# Reshaping the loops of a nanobody against ParE

The surface at issue is a patch of helices and neighbouring strands, where nonpolar side chains mingle with charged ones. It belongs to the plasmid stabilization system protein ParE from Acetobacteraceae.

Target sequence: MRLVWAPTAIRHLREAGGFIAQDNPDAADALIARIAETADSLALFPTSGRAAADGRRILSVPRTPFRLVYQLEGGIILILAVWHGARAWPFDPR

Starting nanobody: QVQLVESGGALVQPGGSLRLSCAASGFTLSGYSMRWYRQAPGKEREWVAGMFGPLGITSYEDSVKGRFTISRDDARNTVYLQMNSLKPEDTAVYYCNVGPGGKYWGQGTQVTVSS

This is the structural model for those sequences.
Amino acid sequence: MRLVWAPTAIRHLREAGGFIAQDNPDAADALIARIAETADSLALFPTSGRAAADGRRILSVPRTPFRLVYQLEGGIILILAVWHGARAWPFDPR
Amino acid sequence: QVQLVESGGALVQPGGSLRLSCAASGFTLSGYSMRWYRQAPGKEREWVAGMFGPLGITSYEDSVKGRFTISRDDARNTVYLQMNSLKPEDTAVYYCNVGPGGKYWGQGTQVTVSS
């Protein structure tokens, strides 16, 4: 399947790295790499995330507080959001 | 069928430059992380450089920082490694690694740095 990042998810990824970069720029780059590598795995294992409301799926990013919110659509894996697990979100990923 | 073909490896003098290419077919590179590895004779394969995610964040092994640059051309579905100020210690077979979970590997291209 083909991996596609929605514009909102790209903004979330940039914000996640920026939050950490204030204290540790190398850690911010490592975080971005880990989130990207976790998303890459979905092309092999598209259903590895847990099912959630409205056809969304959620995959935890290992050793981070972040989650990927995504959908499967006609051969596409659409990454909708990069979500910090402690934040309230307008769309409940449950 | 997925194929990755590295090219550009050559015999070069110390201080020289080479550009390696990794052309992908059967698989679209954009959106995935991309990595270069190398393996010297009698040594284990080691990571050299990576380009991660849609932001294209790059990272390099310490010994190549400032000398090597990873890049991509999405229109040509190709990853590059520009290698400058080459040293004998850079002698190795260079492999590209891409795709989900690093699934796809090329067959390698030989770089030899010798006077």
């Amino acid at each position: 399947m083909r991996l596609v990042w929605a514009p909102t998810a790209i903004r979330h990824l940039r914000e996640a790295g920026g939050f950490i970069a204030q204290d540790n720029p190398d850690a911010a780059d490592a975080l971005i790499a880990r989130i990207a590598e976790t998303a890459d795995s979905l092309a092999l294992f598209p259903t590895s995330g847990r099912a959630a409301a409205d056809g969304r799926r959620i995959l935890s990013v290992p050793r981070t507080p972040f989650r990927l919110v995504y959908q499967l659509e006609g051969g596409i894996i659409l990454i909708l959001a990069v979500w910090h697990g402690a934040r309230a979100w307008p769309f409940d990923p449950r | 069928q997925v194929q990755l073909v590295e090219s550009g490896g050559a015999l070069v003098q110390p201080g020289g430059s080479l550009r390696l290419s990794c052309a992908a077919s059967g698989f679209t590179l954009s959106g995935y992380s991309m990595r270069w590895y190398r393996q010297a004779p009698g040594k284990e394969r080691e990571w050299v450089a990576g380009m991660f995610g849609p932001l294209g964040i790059t990272s390099y092994e310490d010994s190549v920082k400032g000398r090597f640059t990873i890049s991509r051309d999405d229109a040509r579905n190709t990853v590059y490694l520009q290698m400058n100020s080459l040293k004998p210690e850079d002698t190795a077979v260079y492999y590209c690694n891409v795709g989900p979970g690093g699934k796809y590997w090329g067959q390698g291209t030989q770089v030899t740095v010798s006077s």

All structures and binding effects here are model predictions, and experiments might show something different. Residues are numbered sequentially along each chain, without an antibody scheme. Each variant alters the binder's loops (CDR1, CDR2 and CDR3) and is compared with the parent sequence, the best design so far. The starting nanobody cannot be placed reliably on ParE, so its contacts are unknown.

## Ser33Asp + Pro54Trp + Gly101Val

What happens when CDR1 gains an acid, CDR2 a tryptophan and CDR3 a valine? The variant scores below the parent sequence. Its position is also uncertain, so no contact explains the drop.

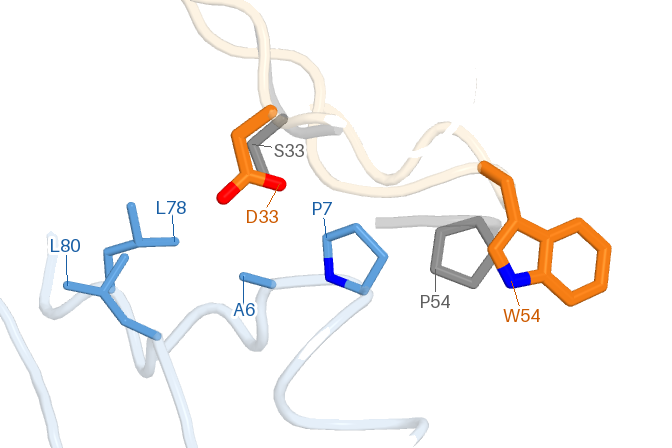
Pro54Trp and Ser33Asp are overlaid on the new pose, with old side chains gray, new ones orange, and target Ala6, Pro7, Leu78 and Leu80 blue. Dashes in these pictures mark polar contacts in a single prediction; the text follows the consensus of the predictions, so the two can differ.

## Gly31Val + Phe52Pro + Ile57Thr

Does it help to put valine in CDR1 while trading two large nonpolar CDR2 residues for proline and threonine? Computed binding goes down. No dependable placement emerges, and the three effects cannot be separated.

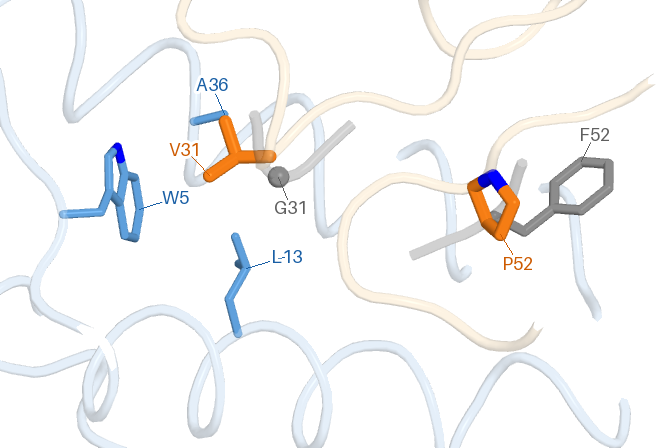
Gly31Val and Phe52Pro are overlaid on the new pose with target Trp5, Leu13 and Ala36.

## Gly31Leu + Phe52Tyr + Gly101Arg

What if glycines in CDR1 and CDR3 become large residues, and a CDR2 ring gains a hydroxyl? The combination is predicted to be deleterious. Its interface is too uncertain to suggest why.

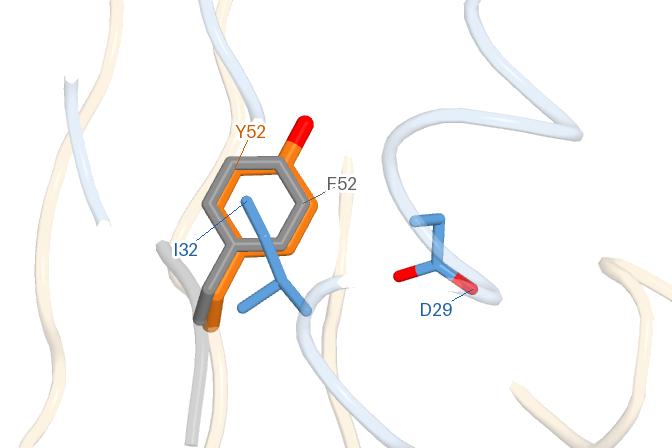
Phe52Tyr is overlaid on the new pose with target Asp29 and Ile32.

## Pro54Leu + Gly101Asp

How does a leucine in CDR2 fare alongside an acid in CDR3? This pair is expected to reduce affinity, again without trustworthy contacts to interpret.

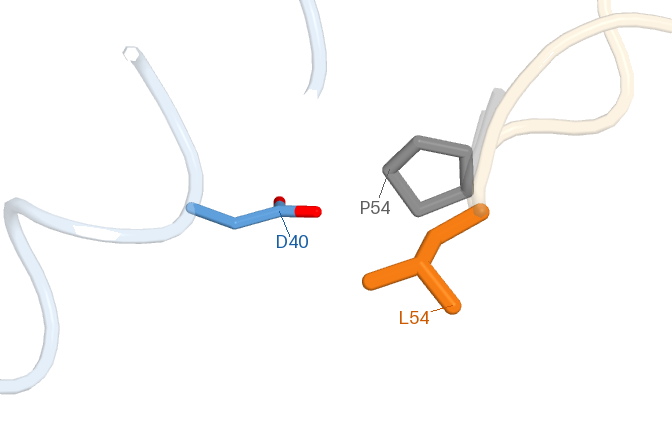
Pro54Leu is overlaid on the new pose with target Asp40.

## Pro54Ser + Ile57Leu + Pro100Tyr

Proline restricts the backbone, so what follows from removing one each from CDR2 and CDR3 while swapping Ile57 for its isomer? The variant scores below the parent sequence, and where it sits remains unresolved.

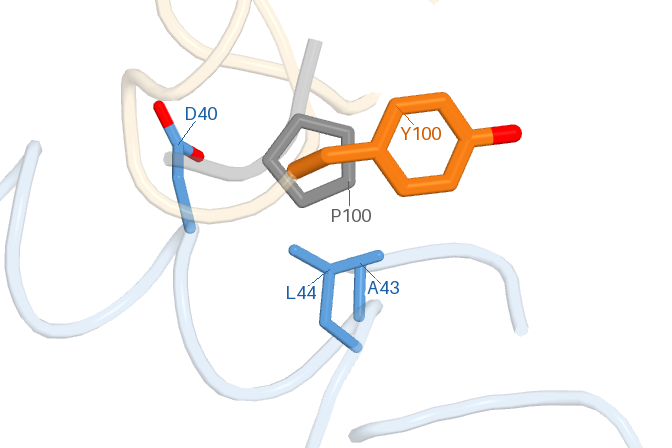
Pro100Tyr appears with target Asp40, Ala43 and Leu44.

## Ser33Val + Leu55Gly + Pro100Asn

What comes of a more nonpolar CDR1, one fewer leucine in CDR2 and an amide in CDR3? Computed binding goes down, with no clear interface to explain it. The starting design remains the parent sequence.

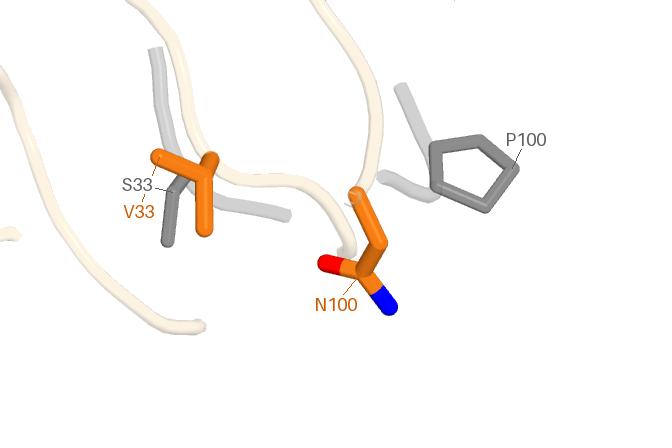
Pro100Asn and Ser33Val are overlaid on the new pose, with no target residue near enough to draw.

## Tyr32Phe + Gly101Leu

What if a CDR1 ring loses its hydroxyl and a CDR3 glycine becomes leucine? This variant scores far above the parent sequence and takes its place.

The binder now has a defined position. Its Phe32 rests against target Leu3, Asp40 and Ala43, while its Leu101 meets Ser41 and Leu44 on a target helix. Burying nonpolar surface plausibly anchors the loops, though neither change can be credited alone.

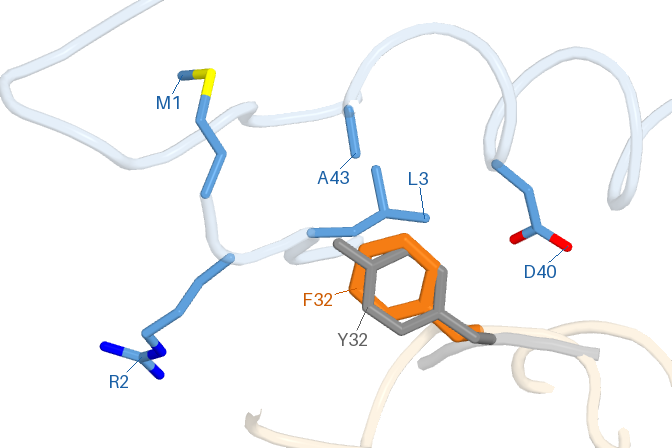
Tyr32Phe appears with target Met1, Arg2, Leu3, Asp40 and Ala43.

## Phe52His + Gly53Arg

In CDR2, Phe52 lies against target Ala33 and Glu37, and Gly53 grazes target Ala36. Would histidine and arginine suit this partly acidic helix? They are expected to reduce affinity.

The binder adopts a different pose. His52 hydrogen-bonds to target Asp29 and leans on Ile32, while Arg53 only brushes target Asp29, Ile32 and Ala33. The new bond apparently does not repay the rearrangement.

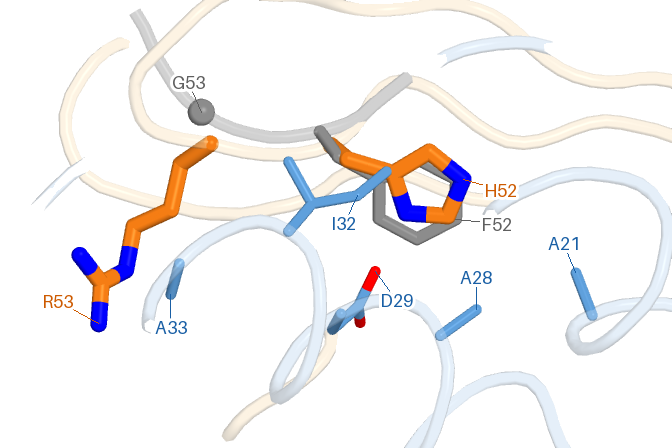
Phe52His and Gly53Arg are overlaid on the new pose with target residues including Asp29, Ile32 and Ala33.

## Thr28Asp + Gly31Ser + Gly53Phe

These binder residues touch ParE only lightly: Thr28 at target Arg2, Gly31 at Leu3, Trp5 and Asp40, and Gly53 at Ala36. Can an acid and two added side chains make more of those contacts? Computed binding goes down sharply.

The binder no longer settles into a reliable position. One or both glycines may sit where there is little room for a side chain.

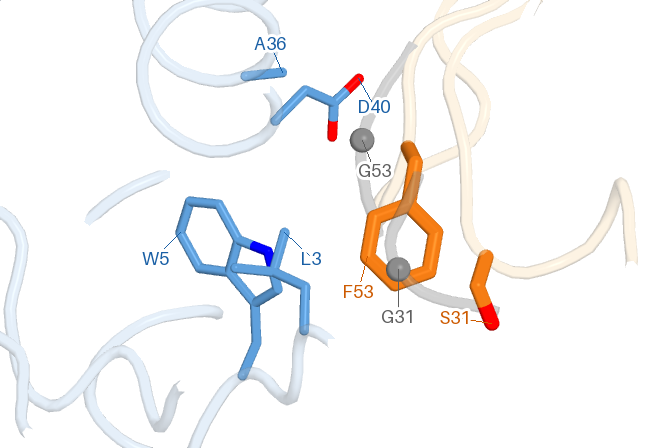
Gly53Phe and Gly31Ser appear with target Leu3, Trp5, Ala36 and Asp40.

## Phe32Arg

The binder's Phe32 contacts target Leu3, Asp40 and Ala43. How does arginine, which could pair with that aspartate, compare? It is predicted to be strongly deleterious.

This single change leaves the interface undefined. The site probably favors an aromatic ring against its nonpolar groups over a flexible, charged chain.

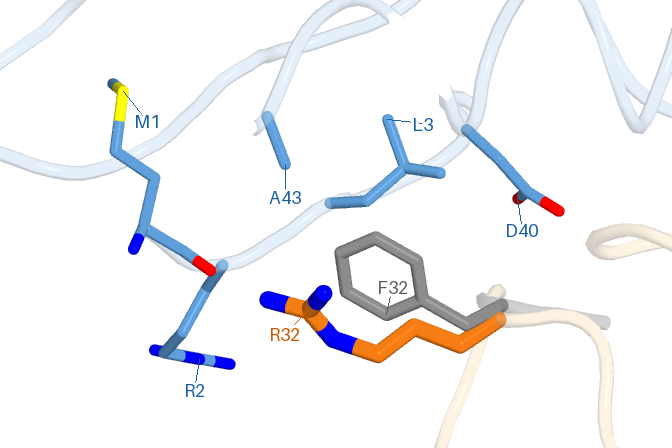
Phe32Arg is overlaid on the earlier pose with target Met1, Arg2, Leu3, Asp40 and Ala43.

## Phe52Asp + Pro100Ala

Phe52 covers target Ala33 and Glu37, and CDR3's Pro100 sits against target Ala43 and Leu44. What do two smaller residues do here? The variant scores far below the parent sequence.

Its placement becomes uncertain. Asp52 might repel target Glu37, and alanine might loosen CDR3, but either could be responsible.

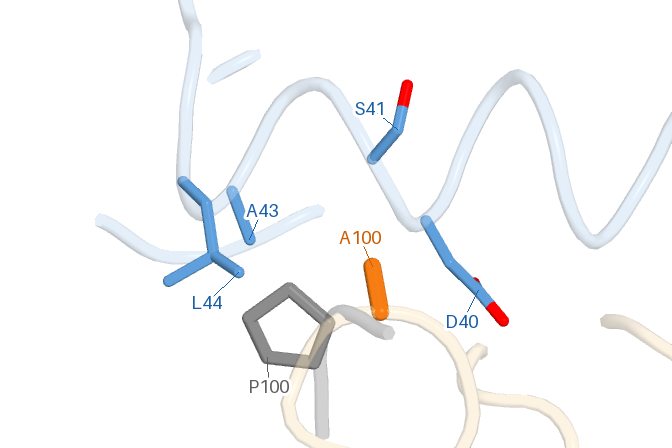
Pro100Ala appears with target Asp40, Ser41, Ala43 and Leu44.

## Phe32Ser + Phe52Arg

Each ring touches an acid as well as nonpolar groups: target Asp40 for Phe32 and target Glu37 for Phe52. Would polar replacements be a better match? They are expected to reduce affinity greatly.

No dependable contacts remain. Losing the ring at 32 could suffice, given Phe32Arg, so this says little about Arg52.

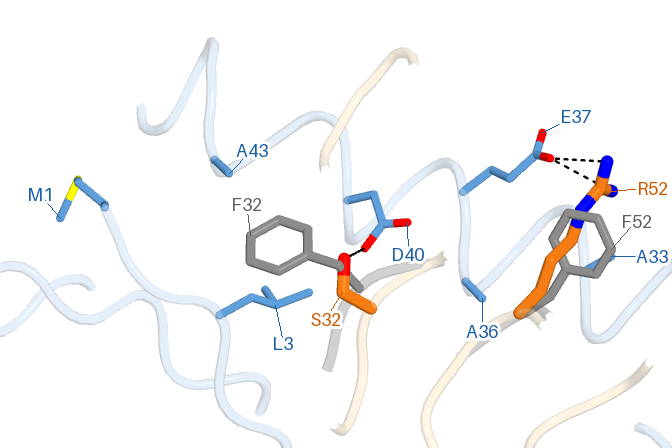
Phe52Arg and Phe32Ser appear with target residues including Leu3, Ala33, Glu37 and Asp40.

## Gly31Ser + Leu55Gly + Leu101Asp

Gly31 skims target Leu3, Trp5 and Asp40. Leu55 nestles among target Leu13, Arg14 and Ile32, and Leu101 meets target Ser41 and Leu44. What if all three loops become less hydrophobic? Computed binding goes down steeply.

The binder cannot be placed with confidence. Removing two nonpolar contacts is a likely cause, although Ser31 may contribute.

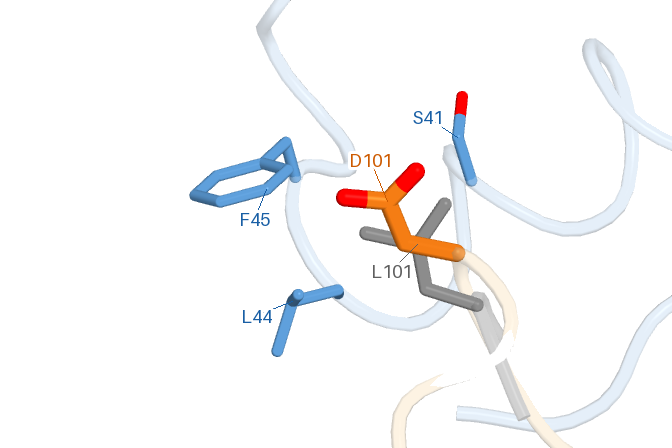
Leu101Asp appears with target Ser41, Leu44 and Phe45.

## Phe32Tyr + Phe52Tyr + Lys103Ala

Phe32 lies on target Leu3, Asp40 and Ala43, Phe52 lies on Ala33 and Glu37, and CDR3's Lys103 just reaches target Leu44. What follows from adding hydroxyls to both rings and trimming the lysine? The combination is predicted to be beneficial and becomes the parent sequence.

Tyr32 keeps the ring's contacts, adds target Arg2 and hydrogen-bonds to the backbone of target Met1. The binder's Gly31 backbone also gains a hydrogen bond to target Trp5. Tyr52 has the same partners as before, and Ala103 makes no lasting contact.

The new bonds may explain the gain, though no change is isolated. Since tyrosine is the original residue at 32, the earlier leap probably owes more to Leu101.

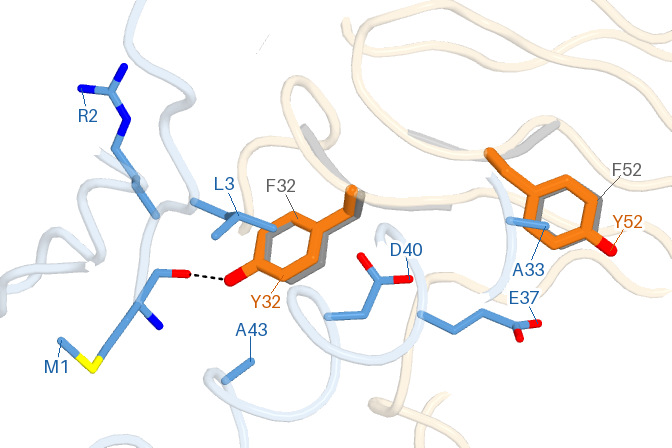
Phe32Tyr and Phe52Tyr appear with target residues including Met1, Arg2, Ala33 and Glu37.

## Met34Ala + Tyr52Gly

CDR1's Met34 has no consistent contact with ParE, while Tyr52 rests on target Ala33 and Glu37. Does the binder gain by paring both down? The variant scores far below the parent sequence.

Its pose is no longer clear. Glycine may make CDR2 too flexible, and Met34, at a position that usually faces a nanobody's core, may support CDR1 from within.

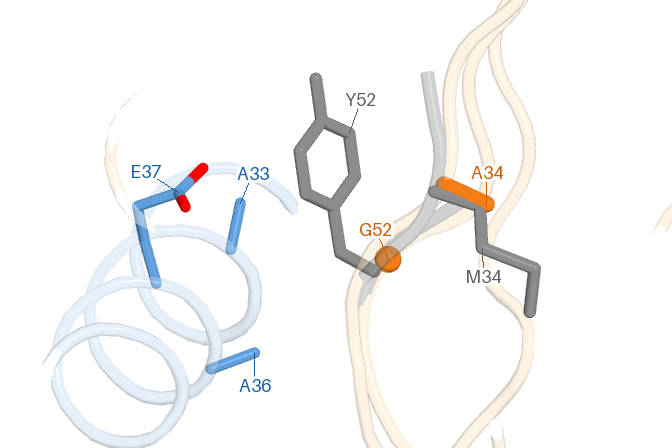
Tyr52Gly and Met34Ala appear with target Ala33, Ala36 and Glu37.

## Leu55Asp

The binder's Leu55 touches target Leu13, Arg14 and Ile32. How does an acid fare beside that arginine? It is predicted to be strongly deleterious.

Asp55 does form a salt bridge with target Arg14, but the leucine's packing disappears. An ion pair, which competes with water, apparently cannot replace that nonpolar fit.

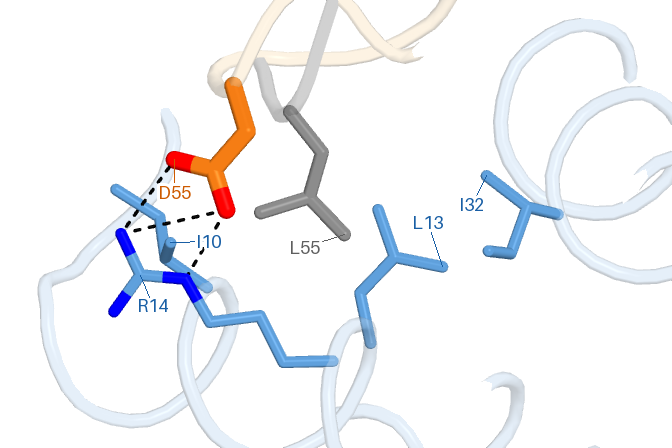
Leu55Asp appears with target Ile10, Leu13, Arg14 and Ile32.

## Tyr52Pro

Tyr52 spans target Ala33 and Glu37. What happens when a compact proline replaces it? The change is expected to enhance affinity greatly, and it joins the parent sequence.

Pro52 touches only target Ala33. The binder also loses the salt bridge from its Arg35 to target Glu37 and the contact of its Ile57 with target Asp29, so contacts do not explain the gain. Proline may hold CDR2 in a favorable shape. Its earlier appearance in a losing variant involves a different parent sequence and two other changes, which could mask such a benefit.

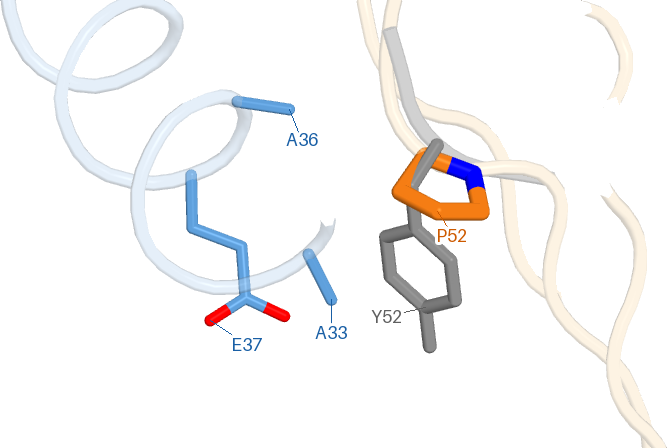
Tyr52Pro appears with target Ala33, Ala36 and Glu37.

## Ser30Arg + Ala103Tyr

In this parent sequence, CDR1's Ser30 brushes target Leu3 and CDR3's Ala103 brushes target Leu44. Would longer side chains extend the interface? Computed binding goes down sharply.

Neither new residue keeps a steady hold on ParE. The binder's Thr28 loses its contact with target Arg2, its Gly31 loses the bond to target Trp5, and its Arg35 switches salt bridges from target Asp40 to Glu37. Bulk at the rim seems to disturb contacts elsewhere.

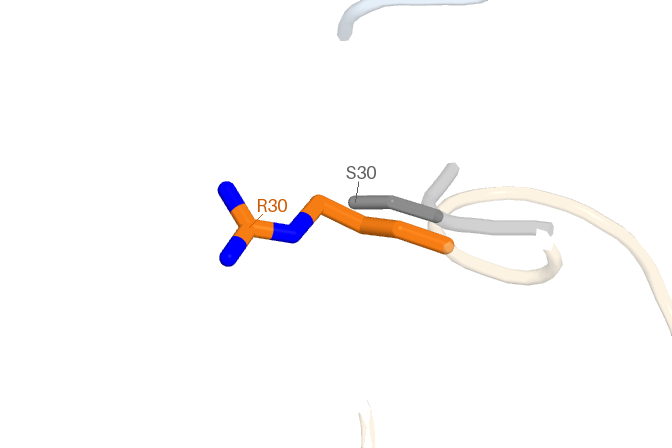
Ser30Arg appears with no target residue near enough to draw.

## What ParE asks of a binder

The best design is the Tyr52Pro variant, which scores far above the start and has a confidently predicted interface. Its net changes are Phe52Pro + Gly101Leu + Lys103Ala.

Final sequence: QVQLVESGGALVQPGGSLRLSCAASGFTLSGYSMRWYRQAPGKEREWVAGMPGPLGITSYEDSVKGRFTISRDDARNTVYLQMNSLKPEDTAVYYCNVGPLGAYWGQGTQVTVSS

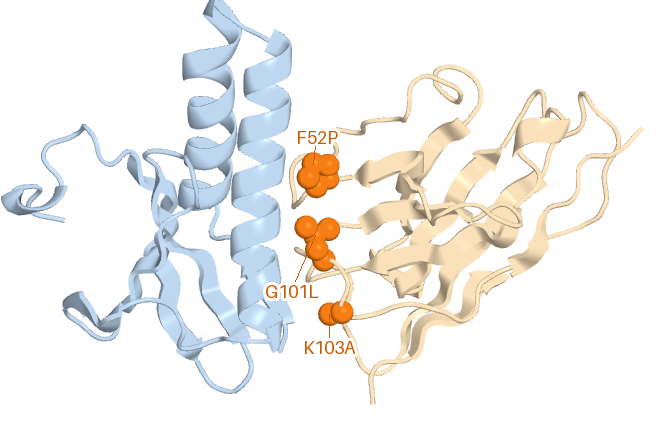
The final complex shows ParE in pale blue and the nanobody in pale orange, with side chains that differ from the start as orange spheres.

In CDR1, the predictions favor an aromatic ring at 32 against target Leu3, Asp40 and Ala43, with tyrosine also bonding to the Met1 backbone. Around it, the binder's Thr28 meets target Arg2, its Gly31 backbone bonds to target Trp5, and its Ser33 and Arg35 hold target Asp40 through hydrogen bonds and a salt bridge.

In CDR2, they favor proline at 52 over target Ala33 and a nonpolar leucine at 55 against target Leu13, Arg14 and Ile32. Between them, Pro54 lies on target Trp5, Ile10 and Leu13.

In CDR3, they favor nonpolar residues along the helix, though the evidence comes only from combined changes. Pro100 covers target Asp40, Ser41, Ala43 and Leu44, and Leu101 ends up against target Glu37.

The predictions argue most directly against replacing the ring at 32 or the leucine at 55 with a charge, even when the target offers an opposite charge nearby. More tentatively, they discourage enlarging Gly31 or Gly53, trimming Met34, putting an acid at 52 or 101, and adding bulk at 30 and 103.